The target is a bacterial chorismate mutase/prephenate dehydratase.

Target sequence, possibly a single domain: MKIDLLRQKIDKIDAKLVELIGKRFYISEQIGVIKKREGVKVFDKKREGDVMKSVEGLAKKVGIGEKVIEKIYKIILVESRKRQG

Starting binder: GDDDDDDEDELEEQLNQLVLLYFLFLYFFWKDIIDDAKDPIAKNPEFKKELIEIIRQDFNEEMELFGDDLSEEQREFFRSLADELVRRVENAS

The predicted pose of the binder on its target:
Amino acid sequence: MKIDLLRQKIDKIDAKLVELIGKRFYISEQIGVIKKREGVKVFDKKREGDVMKSVEGLAKKVGIGEKVIEKIYKIILVESRKRQG
Amino acid sequence: GDDDDDDEDELEEQLNQLVLLYFLFLYFFWKDIIDDAKDPIAKNPEFKKELIEIIRQDFNEEMELFGDDLSEEQREFFRSLADELVRRVENAS
Repeated sequence: MKIDLLRQKIDKIDAKLVELIGKRFYISEQIGVIKKREGVKVFDKKREGDVMKSVEGLAKKVGIGEKVIEKIYKIILVESRKRQG
Repeated sequence: GDDDDDDEDELEEQLNQLVLLYFLFLYFFWKDIIDDAKDPIAKNPEFKKELIEIIRQDFNEEMELFGDDLSEEQREFFRSLADELVRRVENAS
């Protein structure tokens, strides 16, 4: 009973994570359209480095695995950059 | 039995980690939007107000859904992050 409830909650949060990641990719595409129209560079290496440092710091503060979060978020940033165009 | 208790502890820790991850992604999702929209925010007081309401509603809704899977300290921390996002919007210039 209790295990089944926990599994249902995990399934629900997994679905929410997928939805949020998809929403992030969609917005990245829209940001790319705006940046291309305005002649702004899509990729900003310094900003991505700053984002990764911020992600690492918050992961540490909340007690979640820093290295795992780094790998996950780096994949998200790479895909977001591709979708920006 | 003992095996069930170990599985439940593992699943509870997994759930806590996933909820933490979700709230971190939610925070960075909004932070990126705010940073990219600084000029529209600074120039449009009604857009600024609407954005603040949406951010607060988003965090409140997810806290109602998953807040019980976080410690009180973790809930307070993410509430403080939501307040930081609101201040980011308010201070956009």

Every structure and every shift in binding described here comes from computation, not measurement.

Our first mutant, Y22I, is predicted to be harmful. In the starting binder, this tyrosine in helix 1 lies against the target's I13, K16, L17 and L20. With isoleucine there is no reliable model of the complex, so we can only infer that a short, branched side chain cannot cover what the ring covers.

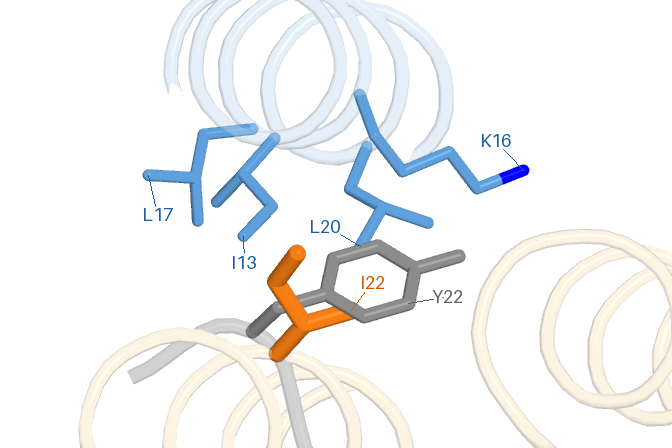
Y22I beside target I13, K16, L17 and L20, with the old side chain gray, the new one orange and target residues blue. Only one of the repeated predictions is pictured each time, with dashes for its possible hydrogen bonds; the text follows the consensus of the predictions, so the two can differ.

L21P/Y22D/D36I/L65N is strongly disfavored by the calculation, and its placement is uncertain. It replaces Y22 with a charge and puts proline in place of L21, which touches the target's L17 and I69. A disrupted helix and a buried carboxylate are plausible causes, but we cannot separate them from the other mutations, near target I31 and K12.

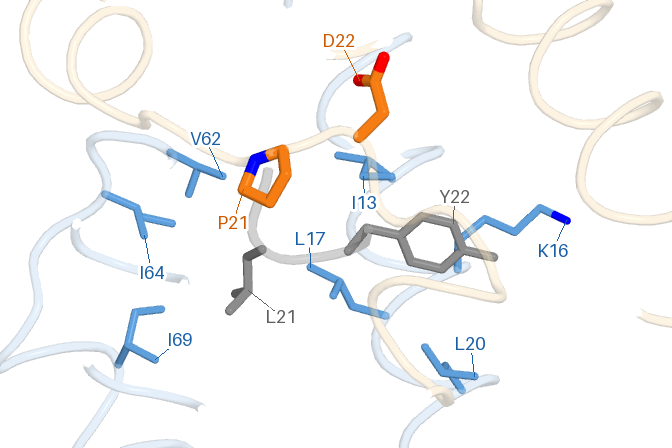
Y22D and L21P, laid onto the earlier pose, near target I13, L17, L20 and I69.

Y22K/D69K is disfavored. No dependable pose emerges, but we know what is removed: the ring at 22 and a salt bridge from D69, in helix 2, to the target's K9. Both new lysines could face repulsion from target lysines.

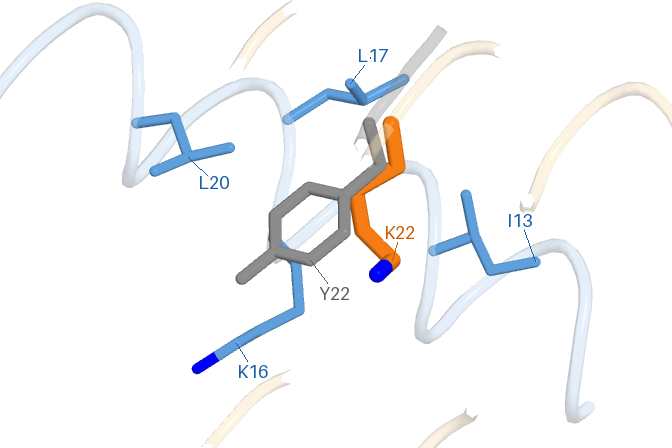
Y22K with target I13, K16, L17 and L20.

E12L/Q17H/F25V/F29L is predicted to be harmless, with no gain, so the starting design remains the current lead. Position 12 loses its salt bridge to target K2, and H17 only grazes target I64. F25 reaches the target's L17, L20, I21, I72, Y73 and I76, whereas valine keeps only L20, and the binder's L29 gives up target K23 and I27. The contacts do not explain why so much loss along helix 1 is tolerated.

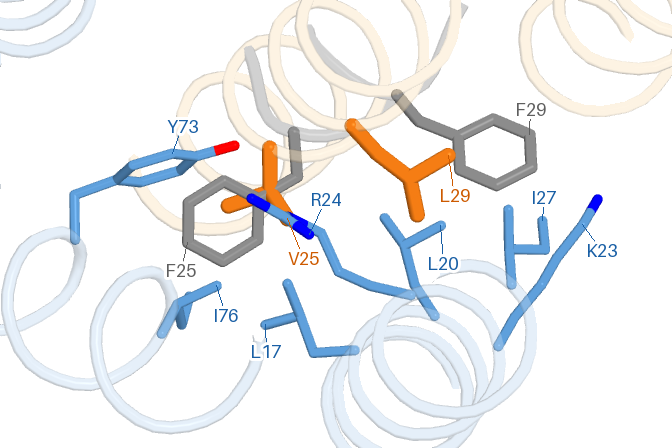
F25V and F29L among target L17, L20, R24, I27, Y73 and I76.

On its own, L15E is predicted to be harmful. This helix 1 leucine rests on the target's K9 and I10, and the mutant cannot be placed with confidence. Glutamate might in principle pair with that lysine, but the result suggests that the site needs nonpolar packing more than a complementary charge.

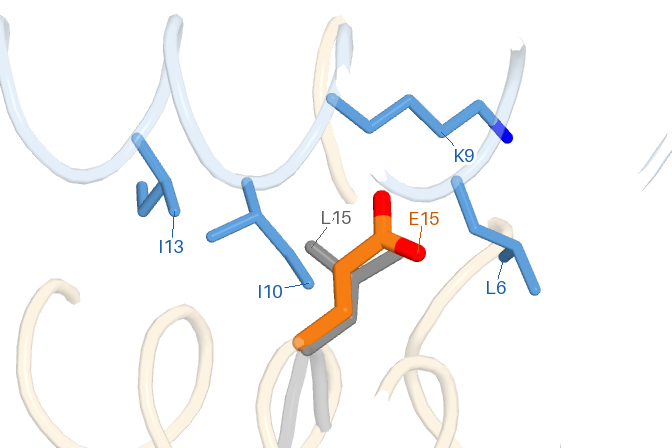
L15E, laid onto the earlier pose, with target L6, K9, I10 and I13.

L11I/E62D is neither favored nor disfavored. Isoleucine at 11 keeps target L6 but lets go of I10, while the shorter acid at 62, in helix 2, still pairs with target K16. Elsewhere some packing disappears, and the binder's P40 and D58 pick up target I34 and K23, respectively. Both mutations preserve side-chain character, which may be why little changes.

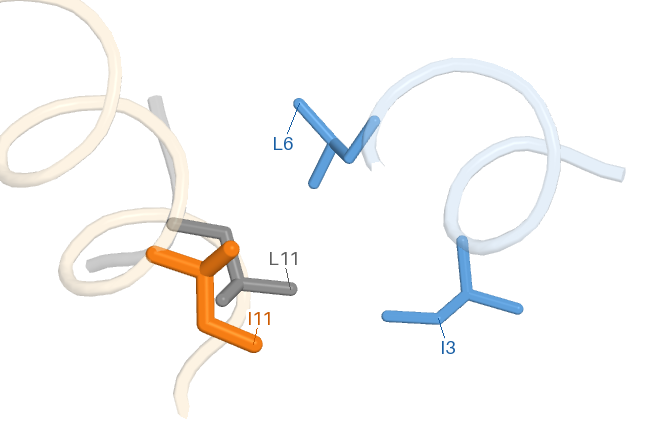
L11I near target I3 and L6, with the old binder laid onto the new pose.

Next is Q17E/F25H, which the calculation disfavors, offering no trustworthy pose. It puts a charge where Q17 meets target I64, and a polar ring where F25 sits among target L17, I21, I72 and I76. Either could be costly to bury against such nonpolar neighbors.

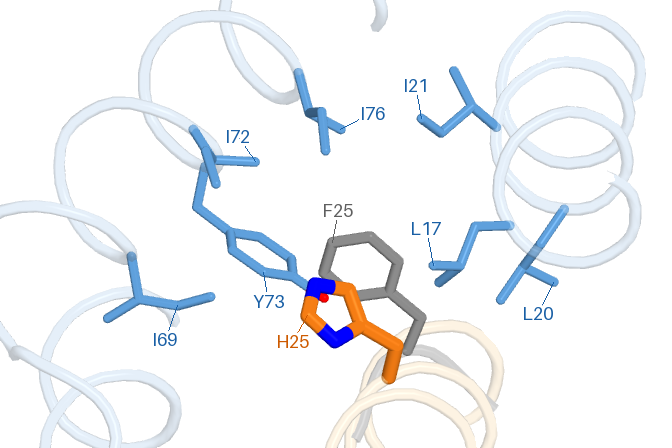
F25H among target L17, L20, I21, I72, Y73 and I76.

With L15Y/Y27N/D36L/D69N, predicted binding stays about the same. Tyrosine at 15 keeps the leucine's partners and adds target I13, and L36 reaches target Q84 as well as I31. The asparagines, however, abandon the packing on target L58 and the salt bridge to target K9. Gains and losses may be cancelling.

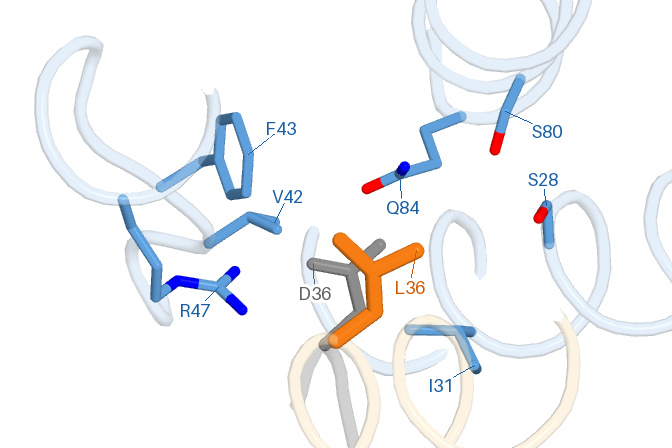
D36L near target I31, R47 and Q84, with the old binder laid onto the new pose.

L20W/F28L comes out neutral in the calculation. In the middle of helix 1, tryptophan at 20 holds target V62 but loses I64. Leucine at 28 stays on target V55 and Y73, without the phenylalanine's reach to S54 and L58. A flat result for a pair can mean two harmless mutations or two opposing ones.

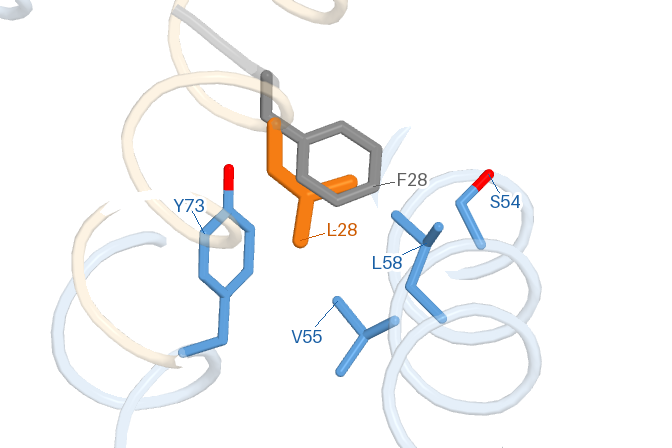
F28L, in the double mutant, with target S54, V55, L58 and Y73.

F28L alone is predicted to be helpful, and it becomes the current lead. The leucine now touches target V55, L58 and Y73, and the binder's K31 gains a hydrogen bond to target S54, though contacts with target I3 and K23 lapse elsewhere. Perhaps the smaller side chain fits this patch more easily and leaves S54 accessible. The comparison also suggests that L20W offsets the benefit in the double mutant.

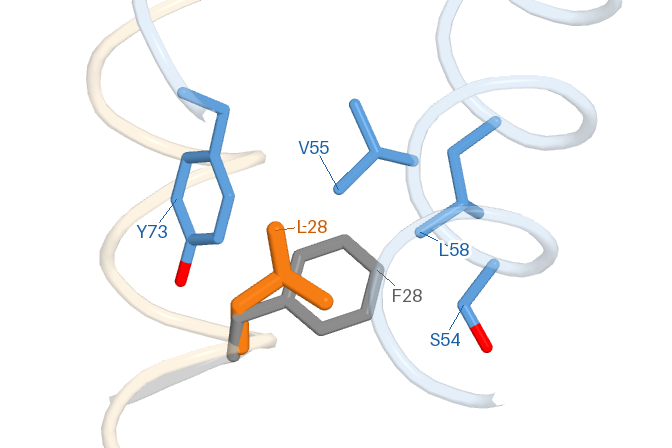
F28L by itself, facing target S54, V55, L58 and Y73.

On that background, F29Y/A37L is strongly favored by the calculation, and we carry both mutations forward. Phenylalanine at 29 touches target L20 and R24, while tyrosine extends to K23 and I27 as well. A ring with a polar tip plausibly suits a place where nonpolar and basic side chains meet. Position 37 makes no lasting contact before or after, so the contacts point to the tyrosine, though this pair does not isolate it.

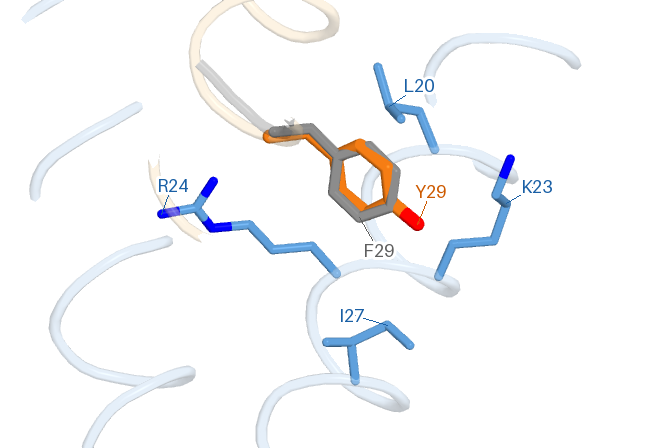
F29Y against target L20, K23, R24 and I27.

F25L is predicted to be harmless, but brings no advantage and is not kept. The current lead's F25 touches target I72, Y73 and I76, and leucine retains Y73 and I76. Apparently this nonpolar position can do without an aromatic ring.

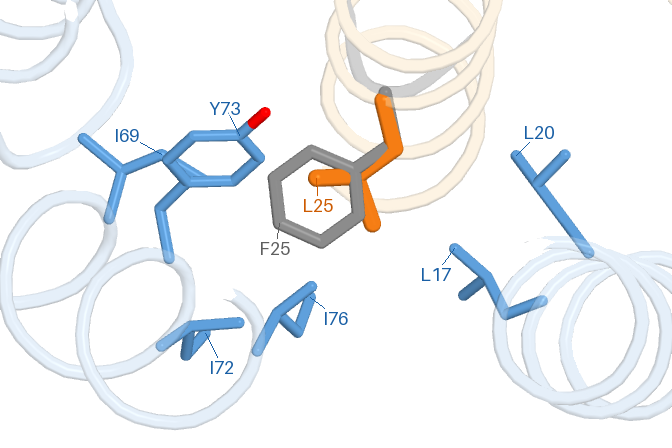
F25L with target L17, L20, I72, Y73 and I76.

For E12S/D36M, the predicted effect is harmful. Methionine at 36 spreads from target I31 onto I27 and I34, but serine at 12 loses the salt bridge to target K2 and hardly reaches L6. The binder's Q17 and L21 also slip off target I64 and I69. Since an earlier mutant containing E12L tolerates losing that salt bridge, the lost packing may matter more.

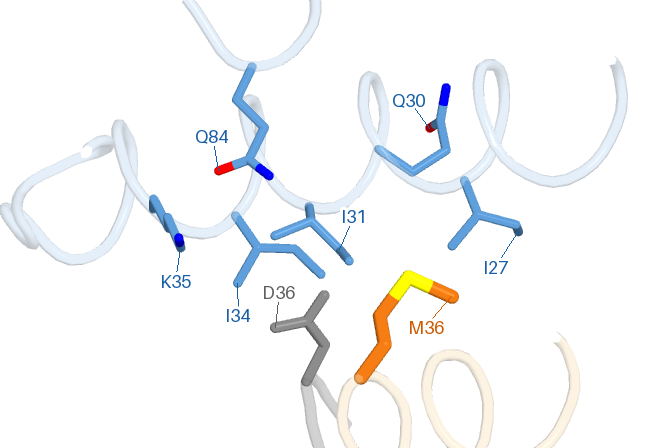
D36M beside target I27, I31 and I34.

Q17F/F25L/D32T/P40E is favored by the calculation, and all four mutations enter the current lead. Phenylalanine at 17 touches target I69 as well as I64, a nonpolar pair that should suit it better than glutamine. The binder's L18 gains target L17, its L21 moves from target I69 to I72, and L25 again holds target Y73 and I76.

There are apparent costs, too. T32 gives up the aspartate's salt bridge to target R24 and hydrogen bond to Y73, and E40 sits near a like charge, target E38. Because F25L alone is neutral, F17 is a reasonable guess for the source of the gain, but it is not tested separately.

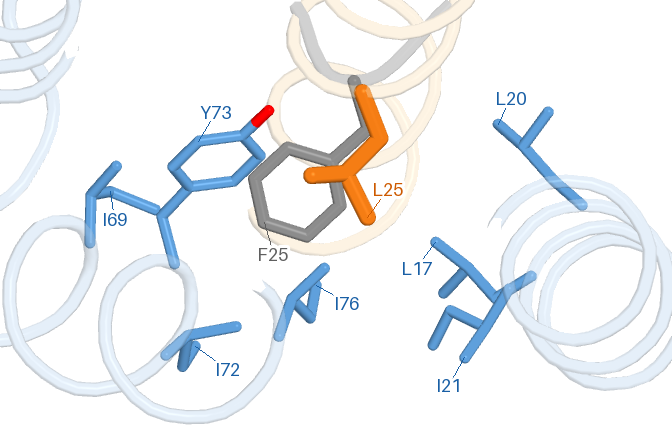
F25L, in the quadruple mutant, among target L17, I69, I72, Y73 and I76.

F17L/Y29F/E64A/R87S is predicted to be very harmful. Leucine at 17 keeps target I64 but not I69, and the binder's L21 loses target I72. Phenylalanine at 29 trades target K23 for I27. The binder's positions 64 and 87, in helices 2 and 3, have no stable partner on the target. That points toward F17 and Y29, although effects on the binder's own fold remain possible.

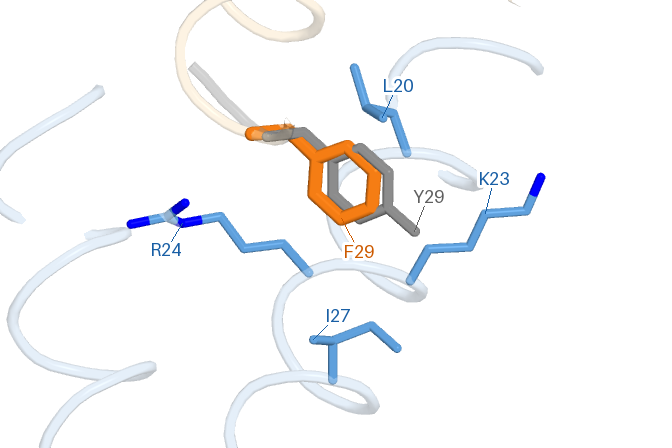
Y29F with target L20, K23, R24 and I27.

Now take Y29E/E40K/Q74T/F77T, which the calculation strongly disfavors. Glutamate at 29 keeps only target L20 and forms no salt bridge with K23 or R24. In helix 3, F77 covers target L58, K61 and V62, whereas threonine reaches only V62, and position 74 loses its faint touch there. E40K removes the like-charge pairing with target E38, but any relief seems outweighed, most plausibly by the loss of two rings.

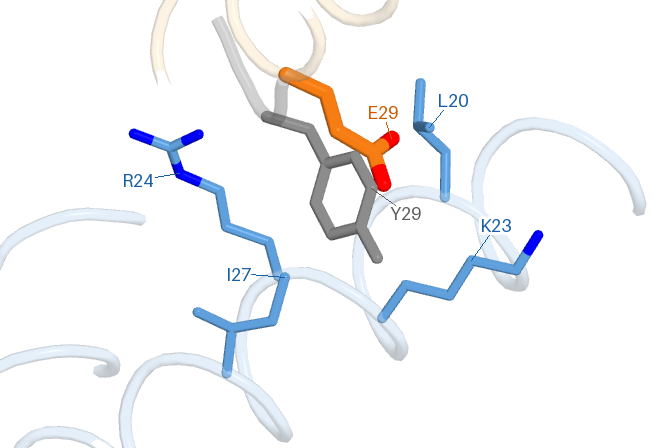
Y29E facing target L20, K23, R24 and I27.

L28D/K31D is predicted to make little difference, and the current lead stays. D28 loses target V55 but forms a salt bridge with R24 and a hydrogen bond with Y73, while D31 pairs with target R47. Nearby packing shifts, with F17 losing target I69 and Y29 losing target R24. Here new charges find partners, which may compensate for the missing leucine.

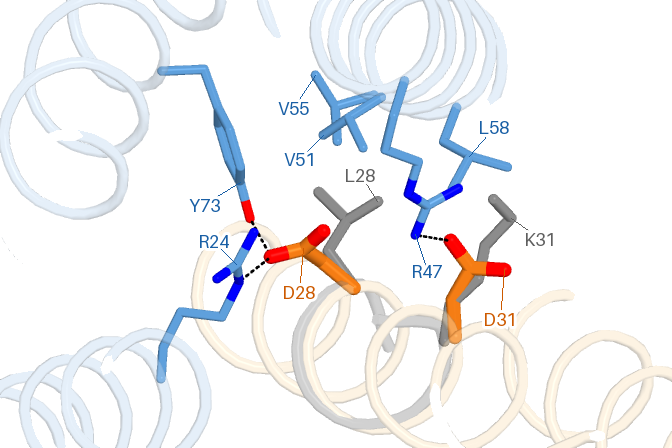
L28D and K31D near target R24, R47, V55 and Y73.

L15M/L65A is strongly disfavored. Methionine keeps the leucine's contacts with target K9 and I10, and position 65 in helix 2 only brushes the target either way, so the direct contacts do not explain the large drop. Elsewhere the binder gains contacts with target R7 and R24, but V19 and Y22 both lose target I13, and L25 loses target I76. Either mutation might alter how helix 1 is seated.

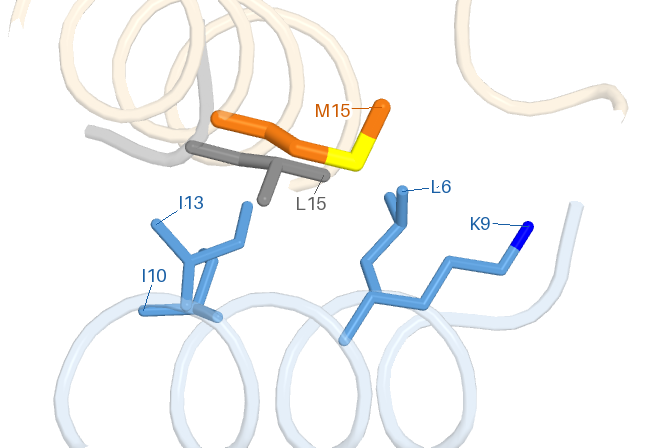
L15M, in the double mutant, beside target L6, K9, I10 and I13.

L15M/L21V/E40F/F66L is predicted to be very harmful, and no reliable complex is obtained. Besides changing L15 and E40, it shortens L21, which lies on target L17 and I72, and removes the helix 2 ring that covers target K12, I13 and K16. Both mutants containing L15M fare badly, which makes it a suspect, but neither isolates it.

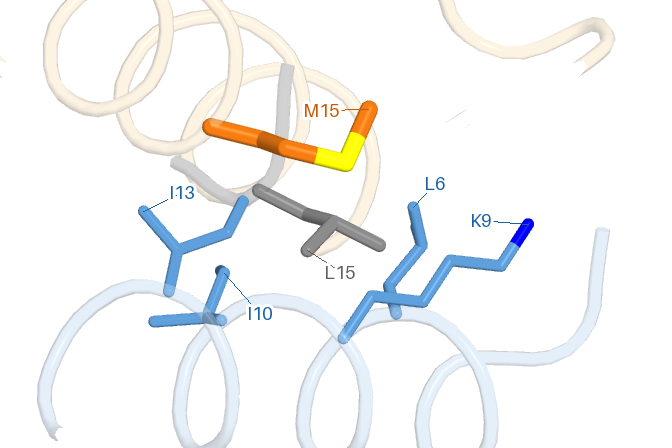
L15M, in the quadruple mutant, with target L6, K9, I10 and I13.

The best design overall therefore carries Q17F/F25L/F28L/F29Y/D32T/A37L/P40E. The calculation strongly favors it over the start and models its interface with confidence.

Final binder: GDDDDDDEDELEEQLNFLVLLYFLLLYLYWKTIIDDLKDEIAKNPEFKKELIEIIRQDFNEEMELFGDDLSEEQREFFRSLADELVRRVENAS

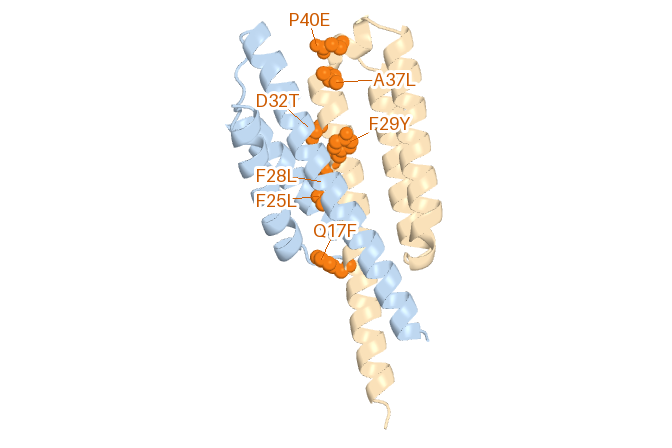
The whole final complex, with the target pale blue, the binder pale orange and side chains that differ from the start as orange spheres.

So what does this target want? The predictions favor a long nonpolar face on helix 1, with leucine at 15 against target K9 and I10, leucines at 18 and 21 around target L17, and tyrosine at 22 across target I13, K16, L17 and L20. At 28 they prefer leucine to phenylalanine against target V55 and Y73, the one gain traced to a single mutation. Tyrosine at 29, by target K23 and R24, and phenylalanine at 17, on target I64 and I69, are supported by mutants with several changes.

The favored design backs this face with F66 over target I13 and F77 over target L58 and V62, and edges it with acids at 12, 36, 62 and 69 that pair with target K2, R47, K16 and K9. Some of those salt bridges appear dispensable. There is also latitude at 25, which accepts smaller nonpolar side chains, and at 28 and 31, where a pair of acids can meet target arginines.

The predictions argue against glutamate at 15 and against giving up the ring at 22. With less certainty about the individual mutation, they also disfavor methionine at 15, proline or valine at 21, histidine at 25, and stripping the rings from 17, 29, 66 or 77. A basic residue nearby on the target is not reason enough to trade good packing for an acid.